# Mutating a nanobody against universal stress protein UspA

The target was universal stress protein UspA from Hyphomicrobiales.

Target sequence: MFRKILVPVDPGETDFAVHAIETAVGLARQSGGEVRLLAVTPVVGGYVTEFLPPDFEDQLESQTRDKLGALIQASGQPASHASVTTRIGSVYHEVVDEAAEWKADLIVVSSHRPSMATYLIGSNAAKIVRHAPCSVMVVRD

Starting nanobody, numbered sequentially along the chain: DVQLVESGGGLVQPGGSLRLSCAASESIAGIFELAWYRQGPGEQRELVAVIFLPGLAFYADSVKGRFTISRDNAKNMVYLLMSNLRPEDTAVYYCNRGPDYPWGQGTQVTVSS

Predicted complex (target, then binder):
Amino acid sequence: MFRKILVPVDPGETDFAVHAIETAVGLARQSGGEVRLLAVTPVVGGYVTEFLPPDFEDQLESQTRDKLGALIQASGQPASHASVTTRIGSVYHEVVDEAAEWKADLIVVSSHRPSMATYLIGSNAAKIVRHAPCSVMVVRD
Amino acid sequence: DVQLVESGGGLVQPGGSLRLSCAASESIAGIFELAWYRQGPGEQRELVAVIFLPGLAFYADSVKGRFTISRDNAKNMVYLLMSNLRPEDTAVYYCNRGPDYPWGQGTQVTVSS
């Protein structure tokens, strides 16, 4: 059914990603499909730019890719049908753009729980649902 | 409106160690960058260390090899482990997510000569 499944992952909250990744892998098994993990990092504030070394963005990308690689490897998805990628920008914009460019047919997002309510979708997940070029599945913990 | 409250400062001898803590009122798990600043008497506030969500950290040249920033997203805490302290490290230390956010009261570190 789904052949190209994109899973946005917050590298600072990887525990919330586990259920979404497991769901995507389970669906991909049915089709022999691919799973791609995406991390989006925000643009770093100007006040720190002169503080940072010139290769800062390469270091951030490398460490982020390593975290995503470990997550997809632990999921049991075959390496030939797994990929990881990173983008810089606003979360929902970059997720939607990656889905369009990679031609994803499903985005699997986890709902980040607000501290007060279990029924609310986080603002990025809601924007992804509204703007995605494909089906979106929201996984609750 | 995440509030950050600094603690752990004190009087210490040169060569000593302190661990500063920064307690957040809400989750810091979605905060991409967190930093420690310091302000000495009559000086401008300066960035000391910054940590990003994947755990990548950077330091001012004056503190490299002596200070370690860390974050514990599960406990909503940011730490600054300071070792081999020098008199020039004497300052009020602040934790913040950037200069456009409100500053806490800070925590005083005094390294006696």
């Amino acid at each position: 059914m789904f052949r190209k499944i994109l899973v946005p992952v917050d590298p600072g909250e990887t525990d919330f990603a586990v259920h979404a990744i497991e769901t995507a892998v389970g669906l991909a098994r049915q089709s022999g499909g691919e799973v791609r993990l995406l991390a989006v990092t925000p643009v770093v504030g100007g006040y720190v730019t002169e503080f940072l070394p010139p290769d800062f963005e390469d270091q951030l990308e490398s460490q982020t890719r390593d975290k995503l690689g470990a997550l997809i490897q632990a999921s049991g998805q075959p390496a030939s049908h797994a990929s990881v990628t990173t983008r810089i920008g606003s979360v929902y914009h970059e997720v939607v753009d990656e889905a369009a460019e990679w031609k994803a047919d499903l985005i699997v997002v986890s709902s980040h729980r607000p501290s007060m309510a279990t029924y609310l979708i986080g603002s990025n997940a809601a924007k992804i649902v509204r703007h995605a070029p494909c089906s979106v599945m929201v996984v609750r913990d | 409106d995440v509030q950050l409250v600094e603690s752990g400062g004190g009087l210490v001898q040169p060569g000593g160690s302190l661990r500063l803590s920064c307690a957040a009122s809400e989750s810091i798990a979605g905060i991409f960058e967190l930093a420690w600043y310091r302000q000495g008497p009559g000086e401008q506030r300066e960035l000391v260390a910054v940590i990003f969500l994947p755990g990548l950290a950077f330091y001012a040249d004056s503190v490299k090899g002596r200070f370690t920033i860390s974050r514990d997203n599960a406990k909503n805490m940011v730490y600054l482990l300071m070792s081999n302290l020098r008199p020039e490290d004497t300052a009020v230390y602040y934790c913040n997510r950037g200069p456009d956010y409100p500053w806490g009261q800070g925590t005083q570190v005094t390294v006696s000569s």

All structures and binding outcomes here were predicted by computer, and none was measured in an experiment.

## p.Glu33Gln + p.Leu53Tyr + p.Pro54Arg

In the nanobody's CDR1 loop, Glu33 hydrogen-bonded to target Tyr47. In CDR2, Leu53 touched target Gly12, while Pro54 met the target helix at Leu60, Gln63 and Lys67. With glutamine, tyrosine and arginine in their places, the variant ranked worse than the starting design. It could not be docked reliably, so no contacts explained the result, although arginine beside target Lys67 may have caused repulsion.

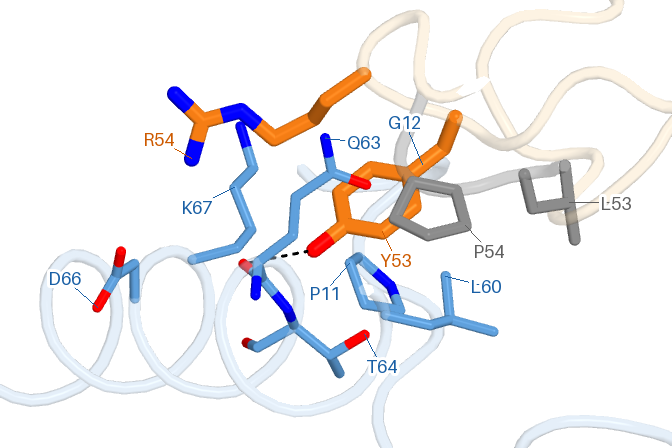
Mutations p.Leu53Tyr + p.Pro54Arg near target Gly12, Gln63 and Lys67, with old side chains gray, new ones orange and target residues blue. Throughout, dashed lines are the polar contacts of just the one model drawn; only those that persist from model to model count as bonds in the text.

## p.Pro54Ile

Binder Pro54, whose backbone hydrogen-bonded to target Lys67, was next mutated alone. Predicted affinity increased, making this the best design so far. Ile54 lay against target Gln63, Thr64 and Lys67. Its branched, nonpolar side chain probably fitted the helix well enough to outweigh the loss of that hydrogen bond and those from binder Leu56 and Asn73.

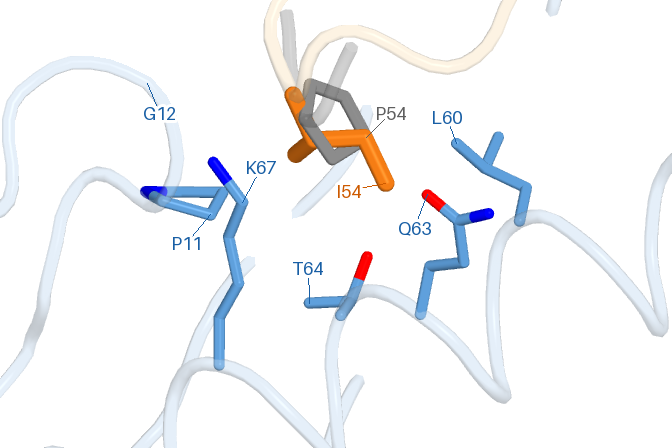
Mutation p.Pro54Ile beside target Leu60, Gln63, Thr64 and Lys67.

## p.Ser27Arg + p.Phe32Val + p.Phe52Tyr

In CDR1, Ser27 grazed target Ser115, and Phe32 covered target Thr41, Pro42 and Leu60. CDR2's Phe52 met target Val44 and Leu52. This variant ranked far worse than the best design so far. Arg27 formed a salt bridge with target Glu13 and Tyr52 hydrogen-bonded to the target's Pro42 backbone, but Val32 reached only Pro42. The new polar bonds may not have compensated for lost aromatic packing.

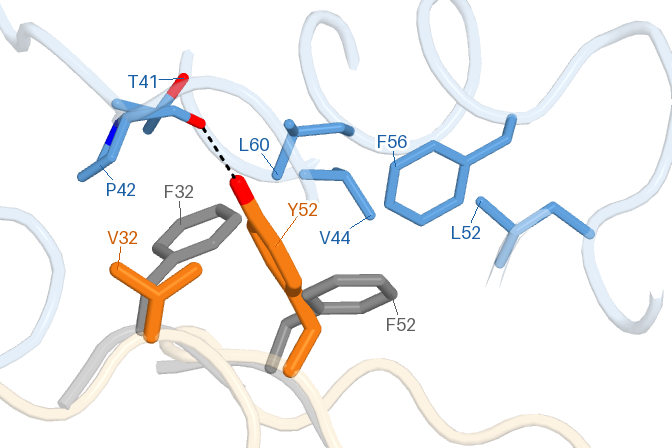
Mutations p.Phe32Val + p.Phe52Tyr among target Thr41, Pro42, Val44 and Leu60.

## p.Leu53Asn + p.Ile54Asp + p.Leu56Thr

These mutations made CDR2 more polar where Leu53 touched target Gly12 and where Ile54 and Leu56 lined the target helix between Gln59 and Lys67. Predicted affinity decreased sharply. No dependable model of the complex emerged, but polar groups are costly to pull out of water, which could have disfavored them here.

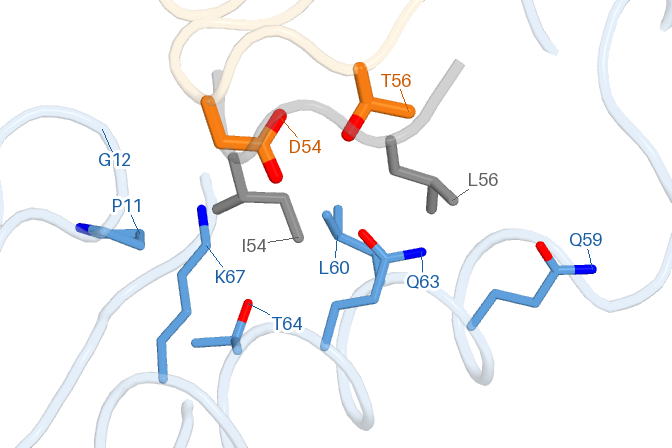
Mutations p.Ile54Asp + p.Leu56Thr alongside target Gln59, Leu60, Gln63 and Lys67.

## p.Ala29Ser

Ala29 in CDR1 rested against target Glu13. Serine left the ranking about the same and was not kept. Its hydroxyl hydrogen-bonded to Glu13 while binder Asn73 lost its bond to the same residue, so the effects may have cancelled.

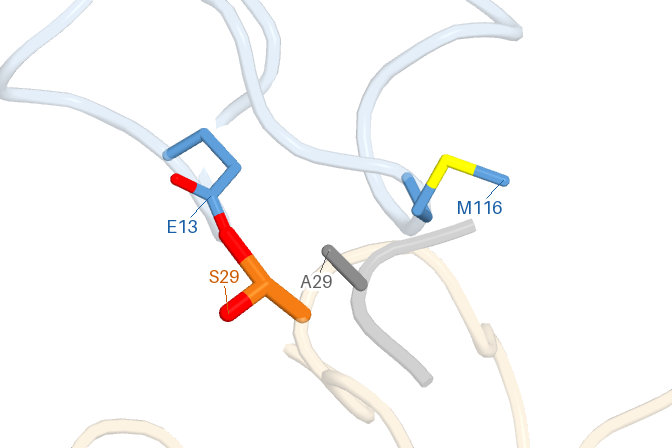
Mutation p.Ala29Ser near target Glu13 and Met116.

## p.Ala29Ser + p.Gly98Ile + p.Tyr101Ala

The same mutation beside target Glu13 was combined with two in CDR3, where Gly98 brushed target Tyr47 and Tyr101 had no lasting target contact. The variant was expected to be a stronger binder, and all three mutations were carried forward.

Ile98 reached target Val48, Ser29 still touched target Glu13, and Ala101 had no steady partner. Binder Glu33 lost its hydrogen bonds to target Gly45 and Tyr47. Since serine alone had been neutral, the new hydrophobic contact was a plausible cause, though neither CDR3 mutation was tested separately.

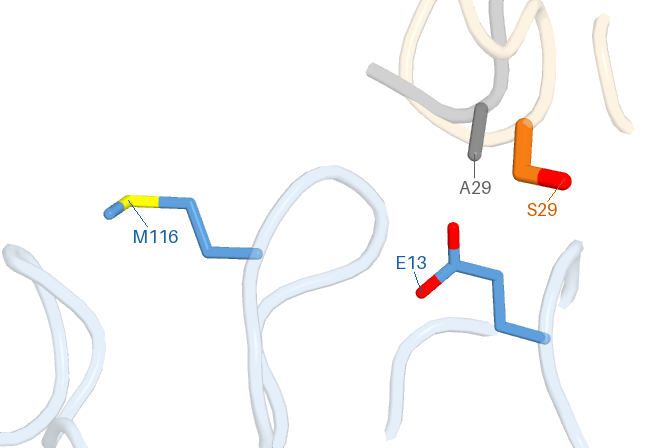
Mutation p.Ala29Ser with target Glu13 and Met116.

## p.Tyr59Asp

Tyr59 in CDR2 only skimmed target Phe51. With aspartate there, the design ranked worse. Asp59 was equally peripheral, so the contacts did not explain the decline.

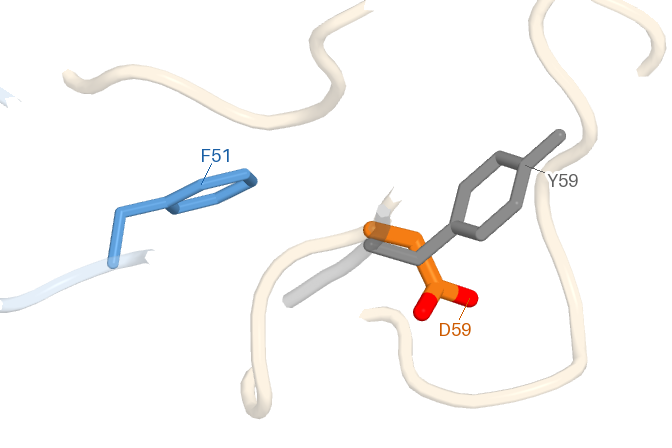
Mutation p.Tyr59Asp next to target Phe51.

## p.Ser29Asn + p.Phe52Pro + p.Ile54Tyr

Binder Ser29 touched target Glu13, Phe52 met target Val44, Leu52 and Leu60, and Ile54 now contacted target Pro11, Leu60 and Gln63. Replacing all three brought a large decrease in predicted affinity. The nanobody's placement was uncertain; proline might have distorted CDR2, or tyrosine might have been too bulky.

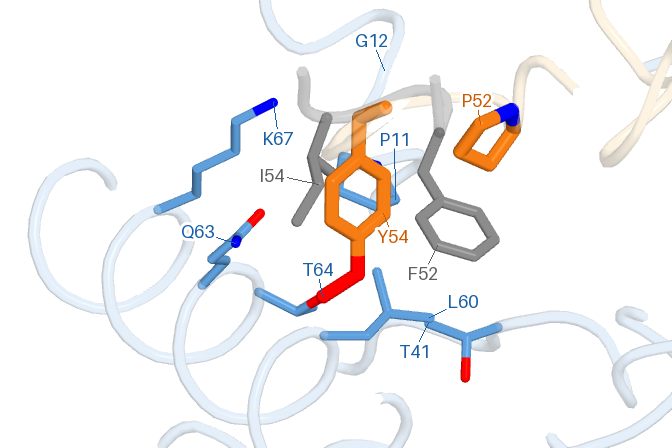
Mutations p.Phe52Pro + p.Ile54Tyr near target Pro11, Thr41, Leu60 and Gln63.

## p.Phe32Trp + p.Glu33Leu + p.Leu53Ile

Binder Phe32 sat on target Thr41, Pro42 and Leu60, Glu33 on target Val44, and Leu53 on target Gly12. The variant ranked better and became the best design so far.

Trp32 kept phenylalanine's contacts and extended to target Pro11. Leu33 met target Val48, as did framework Leu47, while Ile53 stayed on target Gly12 and Ser29 gained a hydrogen bond to target Glu13. A larger ring and the removal of a charge probably suited this largely nonpolar surface, but no single mutation could be credited.

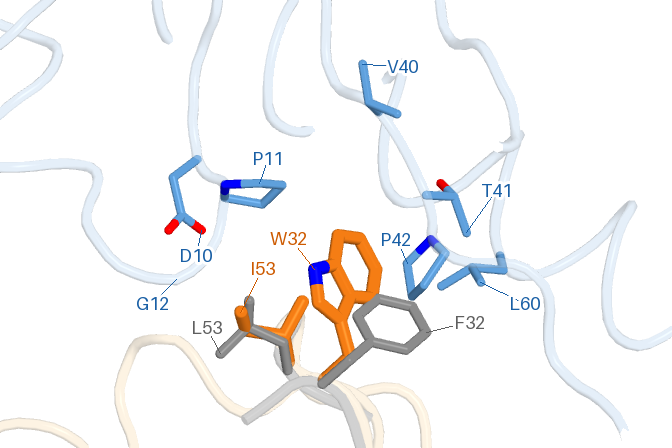
Mutations p.Phe32Trp + p.Leu53Ile among target Pro11, Gly12, Thr41, Pro42 and Leu60.

## p.Gly30Pro + p.Ile53Pro + p.Tyr59Trp

CDR1's Gly30 lightly contacted target Asp10 and Glu13, Ile53 touched target Gly12, and Tyr59 grazed target Phe51. Together, the mutations were expected to give a weaker binder. Pro30 reached target Asp10, Gly12, Glu13 and Arg113, Pro53 shifted to target Pro11, and Trp59 remained marginal. However, binder Ser29 lost target Glu13 and Trp32 lost target Pro11, suggesting that the rigid prolines displaced useful neighbors.

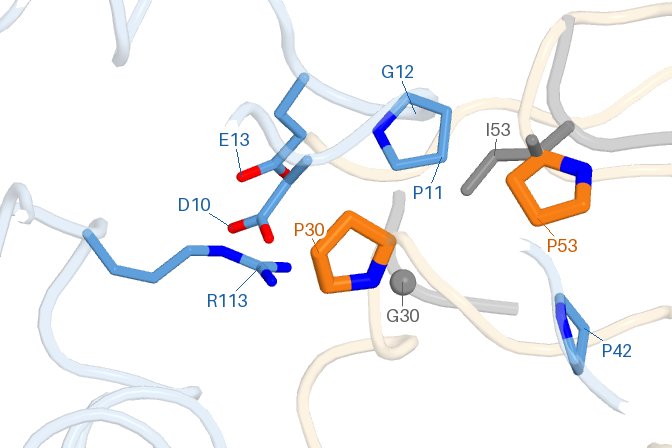
Mutations p.Gly30Pro + p.Ile53Pro beside target Asp10, Pro11, Gly12 and Glu13.

## p.Ile54Phe

Binder Ile54 was nestled among target Pro11, Leu60, Gln63 and Lys67. Phenylalanine decreased predicted affinity. It touched target Thr64 instead of Leu60, and although backbone hydrogen bonds to target Gln63 appeared, binder Leu33 and Leu56 lost packing against target Val48 and Gln63, respectively. Shape therefore seemed to matter here as well as hydrophobicity.

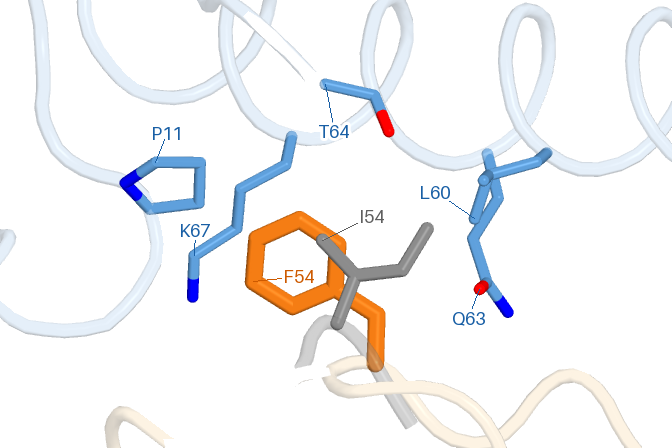
Mutation p.Ile54Phe among target Pro11, Leu60, Gln63, Thr64 and Lys67.

## p.Ser29Gln

Binder Ser29 hydrogen-bonded to target Glu13. With glutamine, predicted affinity was essentially unchanged, and serine was retained. Gln29 touched Glu13 without the bond, which suggested that the bond contributed little.

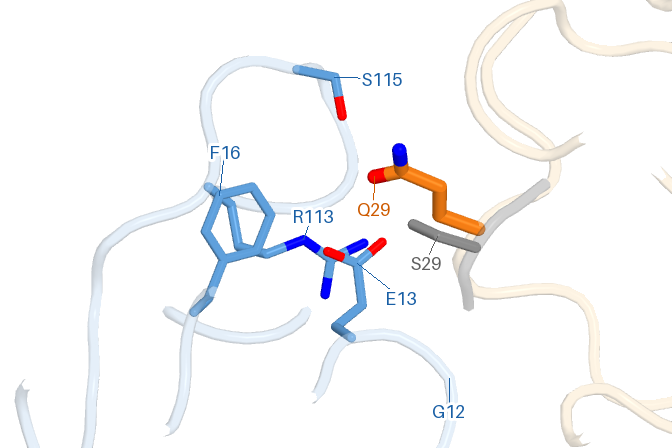
Mutation p.Ser29Gln near target Glu13, Phe16 and Arg113.

## p.Leu33Val + p.Ile54Gly + p.Phe58Asp

Binder Leu33 touched target Val48, Ile54 bridged target Pro11 and the helix, and CDR2's Phe58 lay against target Leu52, Pro53, Phe56 and Gln59. This combination ranked far worse. There was no trustworthy structure to inspect, but every mutation removed nonpolar surface, and aspartate may have placed a charge against a mostly hydrophobic patch.

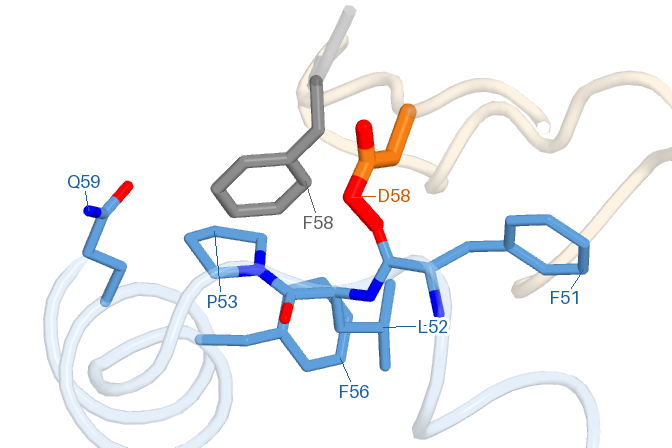
Mutation p.Phe58Asp beside target Phe51, Leu52, Pro53 and Phe56.

## p.Leu34Ile + p.Ile54Pro + p.Ile98Gly

CDR1's Leu34 had no persistent target contact. Its mutation came with reversions of Ile54, against the target helix, and Ile98, against target Val48. A much weaker binder was predicted. Ile34 remained uninvolved, Pro54 offered only a backbone hydrogen bond to target Lys67, and Gly98 scarcely reached target Tyr47, which also lost its bond to framework Tyr37. Losing both isoleucines' packing was the likely cause, consistent with the earlier gains.

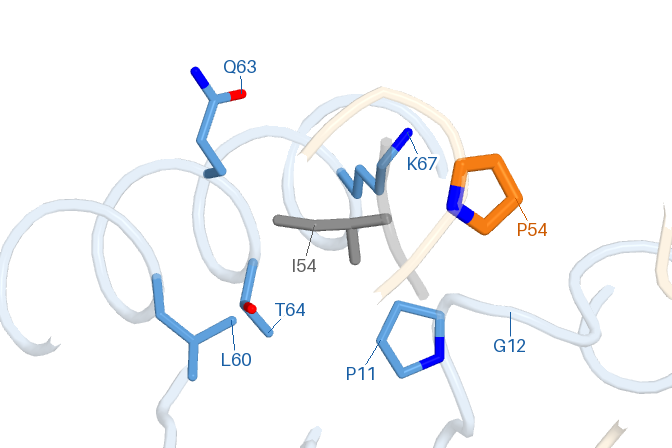
Mutation p.Ile54Pro near target Pro11, Leu60, Gln63 and Lys67.

## p.Trp32Phe + p.Ile54Asn + p.Phe58Met

Binder Trp32 and Ile54 both contacted target Pro11 and Leu60, while Phe58 covered the patch around target Phe56. Predicted affinity decreased greatly. Met58 preserved the old contacts, and Asn54 hydrogen-bonded with target Leu60, Gln63 and Thr64, but neither Phe32 nor Asn54 reached target Pro11. Hydrogen bonds again appeared to be a poor exchange for nonpolar packing, although the mutations' effects could not be separated.

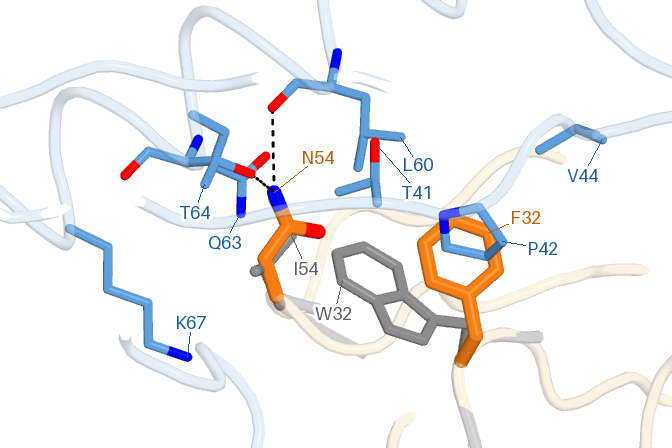
Mutations p.Trp32Phe + p.Ile54Asn among target Pro42, Leu60, Gln63 and Thr64.

## The final design and what the predictions favored

The best design overall carried p.Ala29Ser + p.Phe32Trp + p.Glu33Leu + p.Leu53Ile + p.Pro54Ile + p.Gly98Ile + p.Tyr101Ala. It ranked far better than the starting nanobody, and its interface was modelled with confidence.

Final sequence: DVQLVESGGGLVQPGGSLRLSCAASESISGIWLLAWYRQGPGEQRELVAVIFIIGLAFYADSVKGRFTISRDNAKNMVYLLMSNLRPEDTAVYYCNRIPDAPWGQGTQVTVSS

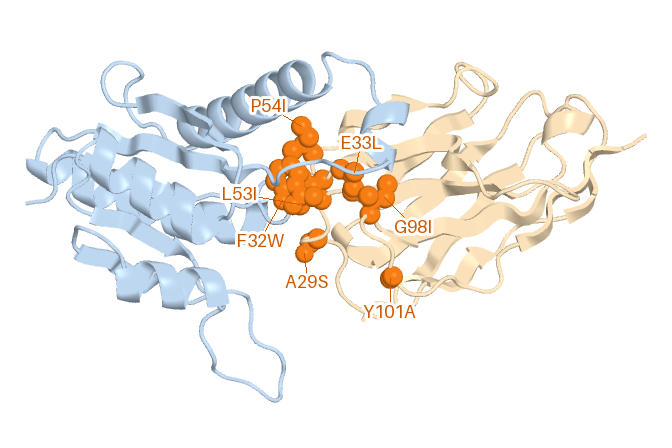
The final complex, with the target pale blue, the binder pale orange and side chains that differ from the start as orange spheres.

The predictions favored a broad hydrophobic binding face. Aromatic side chains occupied binder positions 32, 52 and 58: Trp32 spanned target Pro11, Thr41, Pro42 and Leu60, while Phe52 and Phe58 shared target Leu52 and Phe56. Medium-sized aliphatic residues complemented them, with Leu33 and Ile98 on target Val48, Leu47 and Val50 on target Phe51, and Ile54 and Leu56 along the helix bearing target Leu60 and Gln63. The clearest preference was at binder position 54, where isoleucine outranked both proline and phenylalanine in single mutations.

Polar contacts completed the interface, including hydrogen bonds from binder Tyr37 and Asp100 to target Tyr47, while position 29 tolerated alanine, serine or glutamine. The predictions disfavored aspartate at binder position 59. On the less direct evidence of combined mutations, they also argued against shrinking residue 32, adding prolines to CDR1 or CDR2, and trading CDR2's hydrophobic side chains for polar or charged ones, even when new hydrogen bonds formed.